# Reading an antibody interface on an Anisakis aminopeptidase

An arginine stands on a strand of our target, its long, positively charged side chain offering both a surface to lie against and a partner for an acid. The target is puromycin-sensitive aminopeptidase from Anisakis simplex, possibly just one domain of it, and the binder is an antibody Fv. All structures and outcomes here are computed; none is measured.

Target sequence: MKDVKTLMSSWTKQMGFPLVSVQQTVDGNKRVLKLTQKRFIADGTADENNSVWQVPITASTSADPSVIKHRMLMKEREQEFVIEGVKPDEWLKVMM

Starting design: VH: EVQLVESGGGLVQPGGSLRLSCAASGFTILNAFIHWVRQAPGKGLEWVAYIYPFQGFTSYADSVKGRFTISADTSKNTAYLQMNSLRAEDTAVYYCAREVFTTSPHGGMDYWGQGTLVTVSS VL: DIQMTQSPSSLSASVGDRVTITCRASQSVYSGLAWYQQKPGKAPKLLIYSASTLQSGVPSRFSGSGSGTDFTLTISSLQPEDFATYYCQQNYDSPLTFGQGTKVEIK

Predicted structure:
């Protein structure tokens, strides 16, 4: 497990913040989340440092919106998570 | 190194109140789930509550809803359990425990304090 | 609430034995299950999370398996330091719930 120090270092020692894109695929009672991060740069210039953050990801569903059932750490530029127990007709709220 | 230290336990009469503290060091509680878990003498473990301070989410066991309140002061890196309307069945050792994010959707409580004893007796 | 039932409640075993403890959830918890070890007078220690992932620093003789409602903790070759009480816990849904515990004793 990455410790809390590594998580904090990725945020305090890198300039800017990540933009996280989420692609969601419904697979029965599963959701496949493909996450991609890149540095937010308002003027569109390239990220010369190839910045990668450790991003805590939480998710809740329409079955119980006030409960965080899913808690994942994004550590890579692109990363896939499989979330189980989400019905096809339920919404999934992904938070950072 | 990661440490959690509980304090605030003691003897209290039924109907009374007590506030437990969970002082954390070696990590920030802001980005962790902090749990309270209790264990009555000679009995098993019972989950009580958690807080995720970054987003302000809390959750409680049915047995304590409406009587207990979990909170956090991130500037002191400390979580609290306010226990009101205490009953004899609340008598237990109370542990605080950390859960951190993993690459799996479900983690575990990887560090625990030593526990603090709460005795509710006339 | 999801009820967790462990089996057996206690067992006696000798050093070197293979020990198997089971845990059943009253409804599916998918992979949201952890195993803890507790010795008298001490706080619990995390062994396994996410049903089968070994916690850092835990000896490889411990393993977890299962998903859904039926889960197993296995100690492949019991050591003297493994005599303890073991708890499963689902952390898929609130309220989080523990099994009643399994005490592993010296035969």
């Amino acid at each position: 497990m990455k410790d809390v120090k590594t998580l904090m270092s990725s945020w305090t020692k890198q300039m800017g913040f990540p933009l996280v894109s989420v692609q969601q695929t419904v697979d029965g009672n599963k959701r496949v989340l493909k996450l991609t991060q890149k540095r937010f740069i308002a003027d569109g210039t390239a990220d010369e440092n190839n910045s990668v953050w450790q991003v805590p990801i939480t998710a809740s569903t329409s079955a119980d919106p006030s409960v965080i059932k899913h808690r994942m750490l994004m550590k890579e530029r692109e990363q896939e998570f499989v979330i189980e127990g989400v019905k096809p007709d339920e919404w999934l709220k992904v938070m950072m | 190194e990661v440490q959690l230290v509980e304090s605030g336990g003691g003897l209290v009469q039924p109907g009374g109140s007590l506030r437990l503290s969970c002082a954390a060091s070696g990590f920030t509680i802001l980005n962790a789930f902090i749990h309270w878990v209790r264990q009555a003498p000679g009995k098993g473990l019972e989950w009580v509550a958690y807080i995720y301070p970054f987003q302000g989410f809390t959750s409680y066991a049915d047995s304590v809803k409406g009587r207990f309140t979990i909170s956090a002061d991130t500037s002191k890196n400390t979580a609290y359990l306010q226990m009101n309307s205490l009953r004899a069945e609340d008598t237990a050792v109370y542990y605080c425990a950390r859960e951190v994010f993993t690459t799996s959707p479900h983690g575990g409580m990887d560090y625990w304090g030593q526990g603090t004893l709460v005795t509710v007796s006339s | 609430d999801i009820q967790m039932t462990q089996s057996p409640s206690s067992l006696s075993a000798s050093v070197g034995d293979r020990v198997t403890i089971t845990c059943r959830a009253s409804q599916s918890v998918y992979s949201g299950l952890a195993w803890y070890q507790q010795k008298p007078g001490k706080a619990p220690k995390l062994l396994i999370y996410s049903a089968s992932t070994l916690q850092s620093g835990v000896p490889s003789r411990f393993s977890g398996s299962g998903s859904g409602t039926d889960f197993t903790l296995t100690i492949s070759s019991l050591q003297p330091e493994d005599f303890a009480t073991y708890y499963c816990q689902q952390n898929y849904d609130s309220p989080l719930t523990f099994g009643q515990g399994t005490k592993v004793e010296i035969k």

H: and L: mark the antibody's heavy and light chains, each numbered sequentially. Unprefixed residues, such as that arginine, Arg71, belong to the target. Each design is made from the best so far, the parent, and compared with it.

## Design 1

What is the expected affinity change with tryptophan in place of H:Phe101?

Result: An increase, and this becomes the parent. Both rings at this CDR-H3 position lie against Pro56, Thr58, Arg71, Met72 and Leu73, but the larger indole plausibly covers that patch more fully. Nearby, H:Phe33 now reaches Thr58, and H:Tyr50 meets Arg71 with a hydrogen bond.

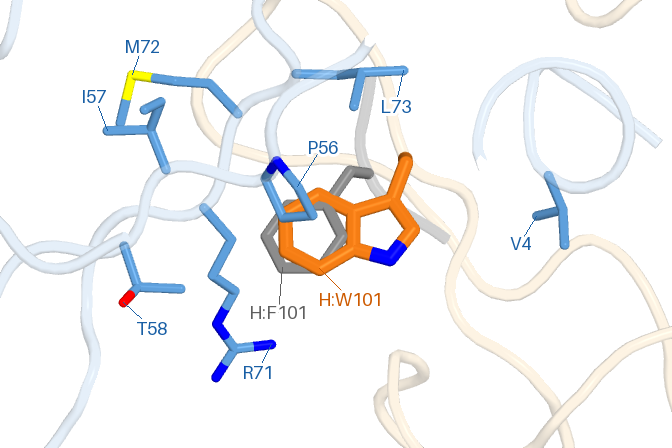
Tryptophan in place of H:Phe101 near Pro56, Thr58, Arg71 and Leu73, with the old side chain gray, the new one orange and target residues blue. Only one of the repeated predictions is pictured each time, with dashes for its possible hydrogen bonds; a bond that most other predictions lack is treated as absent in the text.

## Design 2

Which direction does predicted binding move with asparagine in place of L:Tyr92?

Result: Downward, so the parent stays. This CDR-L3 tyrosine rests on Lys69 and hydrogen-bonds to the backbone of Glu84 and Gly85. Asparagine only grazes Lys69, probably being too small to supply the ring's packing. H:Tyr50 also loses Arg71, and H:His106 loses its bond to the Lys69 backbone.

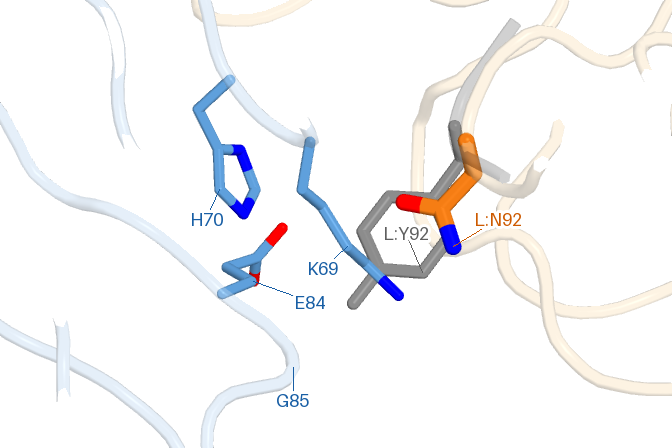
Asparagine in place of L:Tyr92, with Lys69, Glu84 and Gly85.

## Design 3

Take asparagine in place of H:Tyr50, aspartate in place of H:Pro105, methionine in place of H:His106 and glutamate in place of L:Asp93. Where does modelled affinity go?

Result: Downward; none is kept. Asparagine gives up Arg71, and methionine gives up the bond to the Lys69 backbone. The new aspartate hydrogen-bonds to His70 and the Arg71 backbone, while glutamate preserves the salt bridge with Lys69. The losses may outweigh the gains, but we cannot single out a cause.

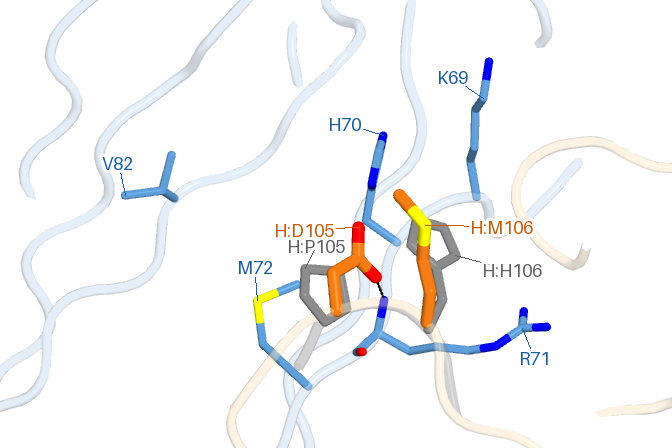
Aspartate in place of H:Pro105 and methionine in place of H:His106, with Lys69, His70 and Arg71.

## Design 4

How would threonine in place of H:Tyr50 change the computed interaction?

Result: It would strengthen it, giving a new parent. This CDR-H2 position loses its packing and hydrogen bond with Arg71, and threonine makes no lasting target contact, so its own contacts do not explain the gain. Perhaps the smaller residue lets the loops settle: H:Gln55 now touches Ile68, and H:His106 hydrogen-bonds to His70.

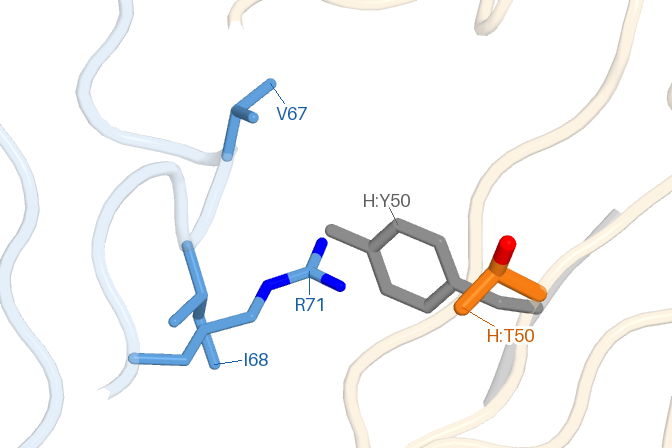
Threonine in place of H:Tyr50, with Val67, Ile68 and Arg71.

## Design 5

Now put glutamine in place of H:Glu99, methionine in place of H:Trp101, alanine in place of L:Tyr30 and serine in place of L:Tyr92. Does predicted binding go down?

Result: Yes, sharply, and the parent stays. The variant has no reliable placement on the target. It removes the acid paired with Arg71, the indole beside it, and the tyrosines around Lys69, Glu84 and Gly85. Losing these together is probably too much, though their individual shares are unknown.

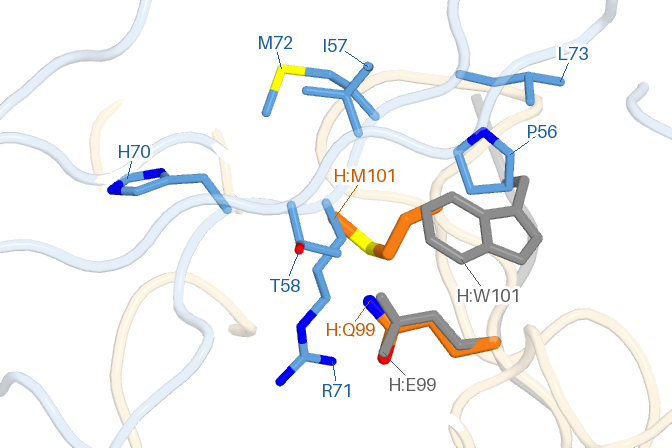
Methionine in place of H:Trp101 and glutamine in place of H:Glu99, laid onto the parent's pose near Pro56, Thr58, Arg71 and Leu73.

## Design 6

What affinity change is expected from isoleucine in place of H:Asn31, lysine in place of H:Gln55, asparagine in place of H:Ser104 and aspartate in place of L:Leu96?

Result: An increase; all four pass into the new parent. In CDR-H2, lysine keeps glutamine's contacts with Ile68 and Met95 and exchanges a hydrogen bond to Thr58 for one to the Met96 backbone, which its length may suit. Isoleucine newly brushes Leu7, and H:Pro105 gains Ile83. H:Asn104 skims Arg71 and Met72 as serine did, and neither residue at L:96 holds a target contact. The credit belongs to the set.

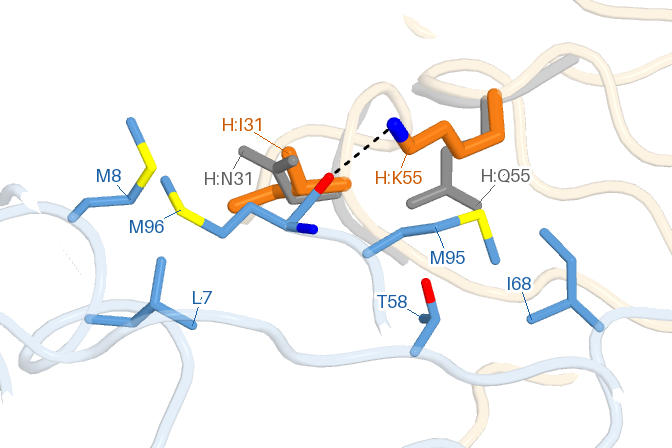
Lysine in place of H:Gln55 and isoleucine in place of H:Asn31, with Leu7, Thr58, Ile68, Met95 and Met96.

## Design 7

Which way does computed binding move with glycine in place of H:Thr103?

Result: It stays about flat, and we keep the parent. Threonine in CDR-H3 leans on Lys75, whereas glycine only skims Leu73, Gln79 and Phe81. H:Pro105 shifts from Ile83 to His70. The contact with Lys75, a flexible residue in a loop, seems to contribute little.

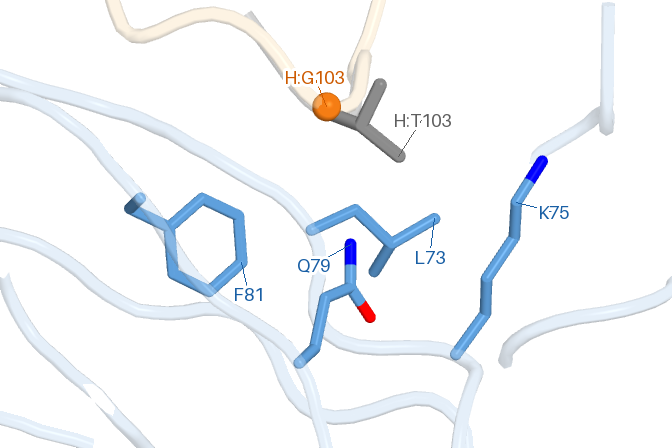
Glycine in place of H:Thr103, with Leu73, Lys75, Gln79 and Phe81.

## Design 8

Which direction does predicted affinity take with phenylalanine in place of L:Tyr92?

Result: It stays roughly put, and so does the parent. Without the hydroxyl, the bond to the Glu84 backbone goes, but the ring lies against Lys69 and Glu84. Recall the asparagine of design 2: together they suggest that the ring matters more than its hydrogen bond.

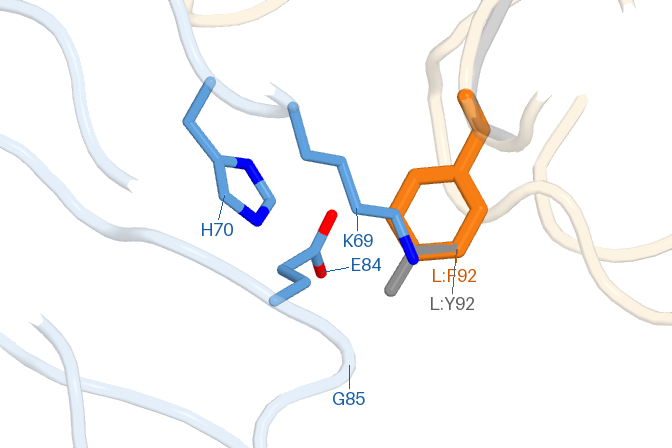
Phenylalanine in place of L:Tyr92, with Lys69, Glu84 and Gly85.

## Design 9

How would valine in place of H:Phe33, methionine in place of H:Thr102, aspartate in place of L:Ser56 and phenylalanine in place of L:Tyr92 alter the modelled interaction?

Result: They would weaken it greatly; none is kept. The CDR-H1 phenylalanine spans Thr58, Ile68 and Arg71, while valine scarcely reaches Arg71. H:Glu99 also stops packing against that arginine. Methionine retains the backbone bond to Leu73, L:56 loses only a faint touch on Met1, and L:Ser31 gains bonds to Glu84. Since L:Phe92 was tolerated alone, valine is the likeliest cause, though it is not tested separately.

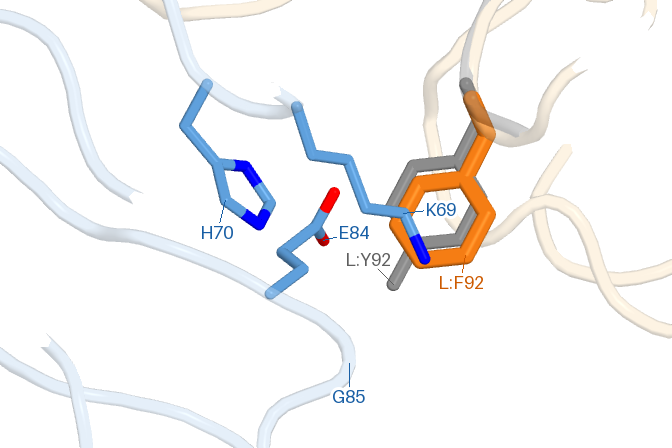
Phenylalanine in place of L:Tyr92 in this combined design, with Lys69, Glu84 and Gly85.

## Design 10

Does predicted binding fall with leucine in place of H:Phe57?

Result: Yes, and the parent stays. The CDR-H2 ring covers Val67 and Ile68; leucine holds only Ile68. This greasy loop apparently rewards the broader side chain. New contacts from H:Arg98 to Val4 and L:Asp93 to Lys69 do not compensate.

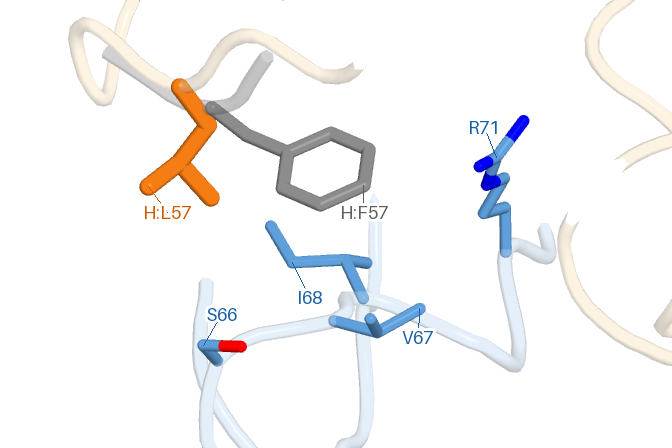
Leucine in place of H:Phe57, with Ser66, Val67 and Ile68.

## Design 11

What is the expected affinity change with asparagine in place of L:Asp93?

Result: None to speak of, so aspartate remains. The CDR-L3 salt bridge with Lys69 becomes a hydrogen bond, and H:Arg98 picks up Val4. A neutral polar partner seems enough for this lysine.

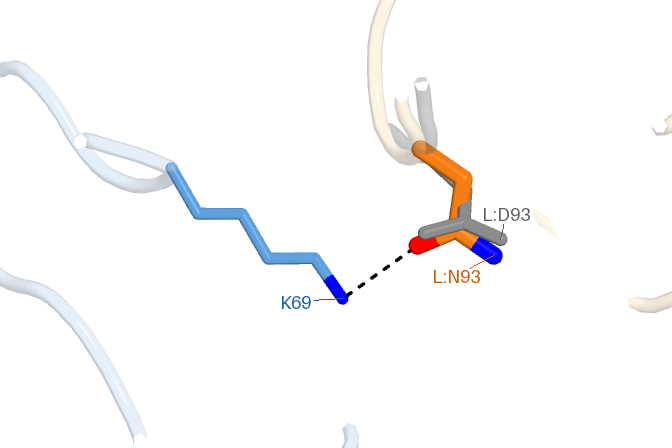
Asparagine in place of L:Asp93, with Lys69.

## Design 12

Which direction does modelled binding move with lysine in place of H:Tyr52, glycine in place of H:Pro105, threonine in place of L:Tyr30 and arginine in place of L:Ser56?

Result: Far downward; all are dropped. No trustworthy pose emerges, so we can reason only from the parent. There, the tyrosines cover Ile68 and the Glu84–Gly85 stretch, proline touches Ile83 and pairs backbones with Arg71, and serine hardly meets Met1. Removing both rings while loosening CDR-H3 could undermine several supports at once.

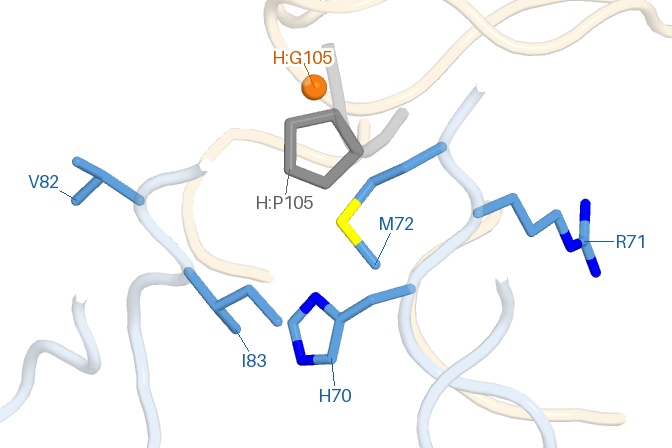
Glycine in place of H:Pro105, with His70, Arg71 and Ile83.

## Design 13

Where does predicted affinity go with lysine in place of H:Ile31, tryptophan in place of H:Phe54, histidine in place of H:Pro105 and phenylalanine in place of L:Ser56?

Result: It holds about level, and the parent stays. Tryptophan turns a faint contact with Met96 into a hydrogen bond to its backbone. Histidine trades proline's contacts for packing on His70 and Met72 and a bond to His70, while H:His106 loses His70 and Lys69. Lysine brushes Trp11 and Pro56 instead of Leu7, and L:Phe56 makes no steady contact. Gains and losses may cancel, but proline is evidently replaceable in this company.

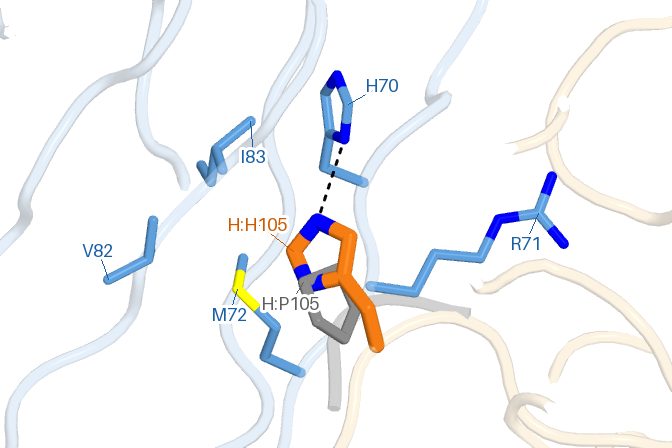
Histidine in place of H:Pro105, with His70, Arg71, Met72 and Ile83.

## Design 14

How would leucine in place of H:Tyr52 change the predicted interaction?

Result: It would weaken it, so tyrosine remains. The CDR-H2 ring sits against Ile68, whereas leucine only grazes Ile68 and Thr58. H:Phe33 loses both of those residues too, suggesting that tyrosine also braces this other ring.

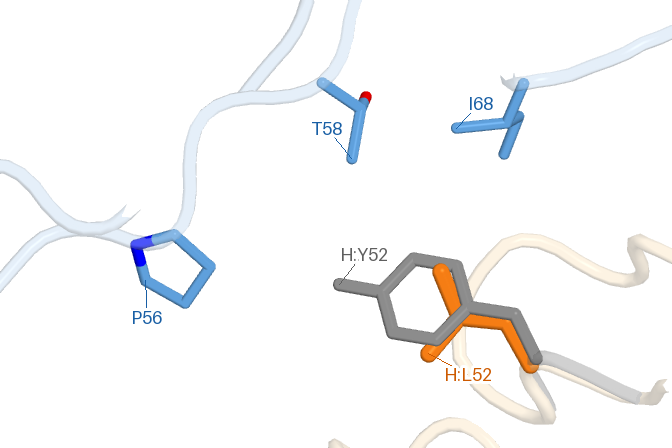
Leucine in place of H:Tyr52, with Pro56, Thr58 and Ile68.

## Design 15

Does computed binding drop with leucine in place of L:Tyr30?

Result: Yes; the parent stays. Tyrosine in CDR-L1 lies across Glu84 and Gly85, but leucine retains only Glu84. A flat ring probably suits the backbone that glycine leaves exposed. Farther off, H:Pro105 loses Ile83 and H:His106 loses Lys69 and His70, while H:Phe54 gains Met96.

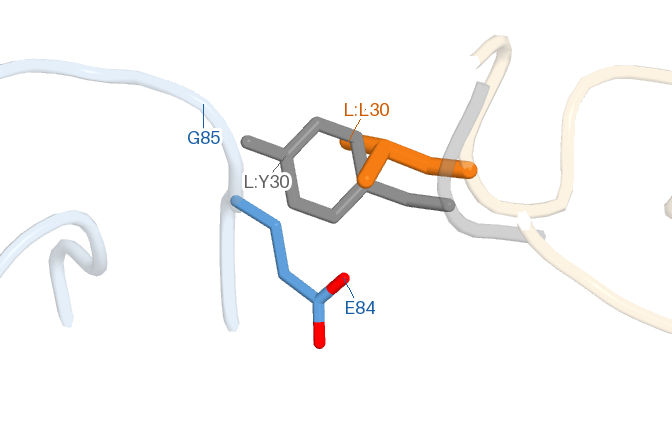
Leucine in place of L:Tyr30, with Glu84 and Gly85.

## Design 16

What affinity change is expected with valine in place of H:Phe27, alanine in place of H:Tyr52, isoleucine in place of H:Pro105 and serine in place of L:Tyr30?

Result: A large decrease; none is kept. The complex cannot be modelled with confidence. The rings that covered Val4, Ile68 and Glu84–Gly85 are gone, along with the proline beside Arg71 and Ile83. Each tyrosine's replacement by leucine was already costly, so their loss plausibly contributes; the other replacements cannot be judged separately.

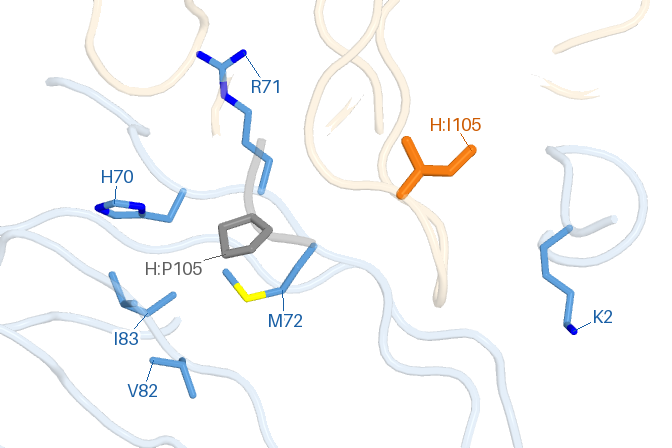
Isoleucine in place of H:Pro105, laid onto the parent's pose near His70, Arg71 and Ile83.

## What does this target want?

The best is design 6, carrying H:Ile31, H:Thr50, H:Lys55, H:Trp101, H:Asn104 and L:Asp96. It is predicted to bind far better than the start, with a confidently modelled interface.

Final design: VH: EVQLVESGGGLVQPGGSLRLSCAASGFTILIAFIHWVRQAPGKGLEWVATIYPFKGFTSYADSVKGRFTISADTSKNTAYLQMNSLRAEDTAVYYCAREVWTTNPHGGMDYWGQGTLVTVSS VL: DIQMTQSPSSLSASVGDRVTITCRASQSVYSGLAWYQQKPGKAPKLLIYSASTLQSGVPSRFSGSGSGTDFTLTISSLQPEDFATYYCQQNYDSPDTFGQGTKVEIK

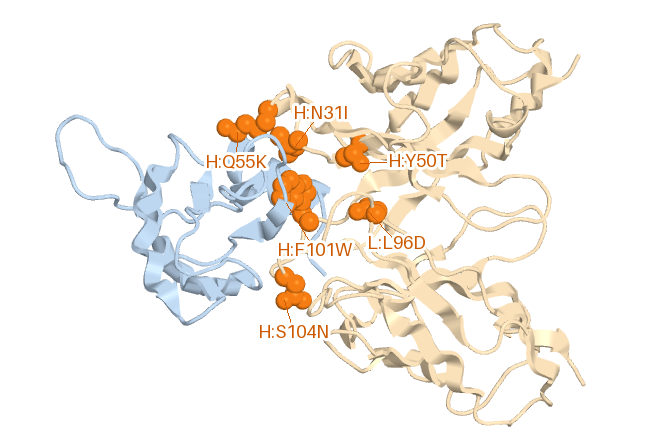
The whole final complex, with the target pale blue, the binder pale orange and side chains that differ from the start as orange spheres.

The predictions favor broad aromatic coverage: tryptophan at H:101 over the patch from Pro56 to Leu73, H:Tyr52 and H:Phe57 around Ile68, L:Tyr30 across Glu84 and Gly85, and tyrosine or phenylalanine at L:92 against Lys69. At H:50, however, they prefer the small threonine to a ring.

Arg71 is held by the ring of H:Phe33 and the charge of H:Glu99. Both look worth keeping, though each was changed only alongside others. H:Lys55, reaching Met95 and Met96, likewise has only shared evidence. CDR-H3 pairs backbones with Arg71 and Leu73 through H:105 and H:102.

There is room to vary elsewhere: H:103 tolerates glycine, and L:93 can meet Lys69 with an acid or an amide. What the predictions discourage is swapping the contacting rings at H:52, H:57, L:30 or L:92 for smaller, nonaromatic side chains, and above all removing several interface rings together.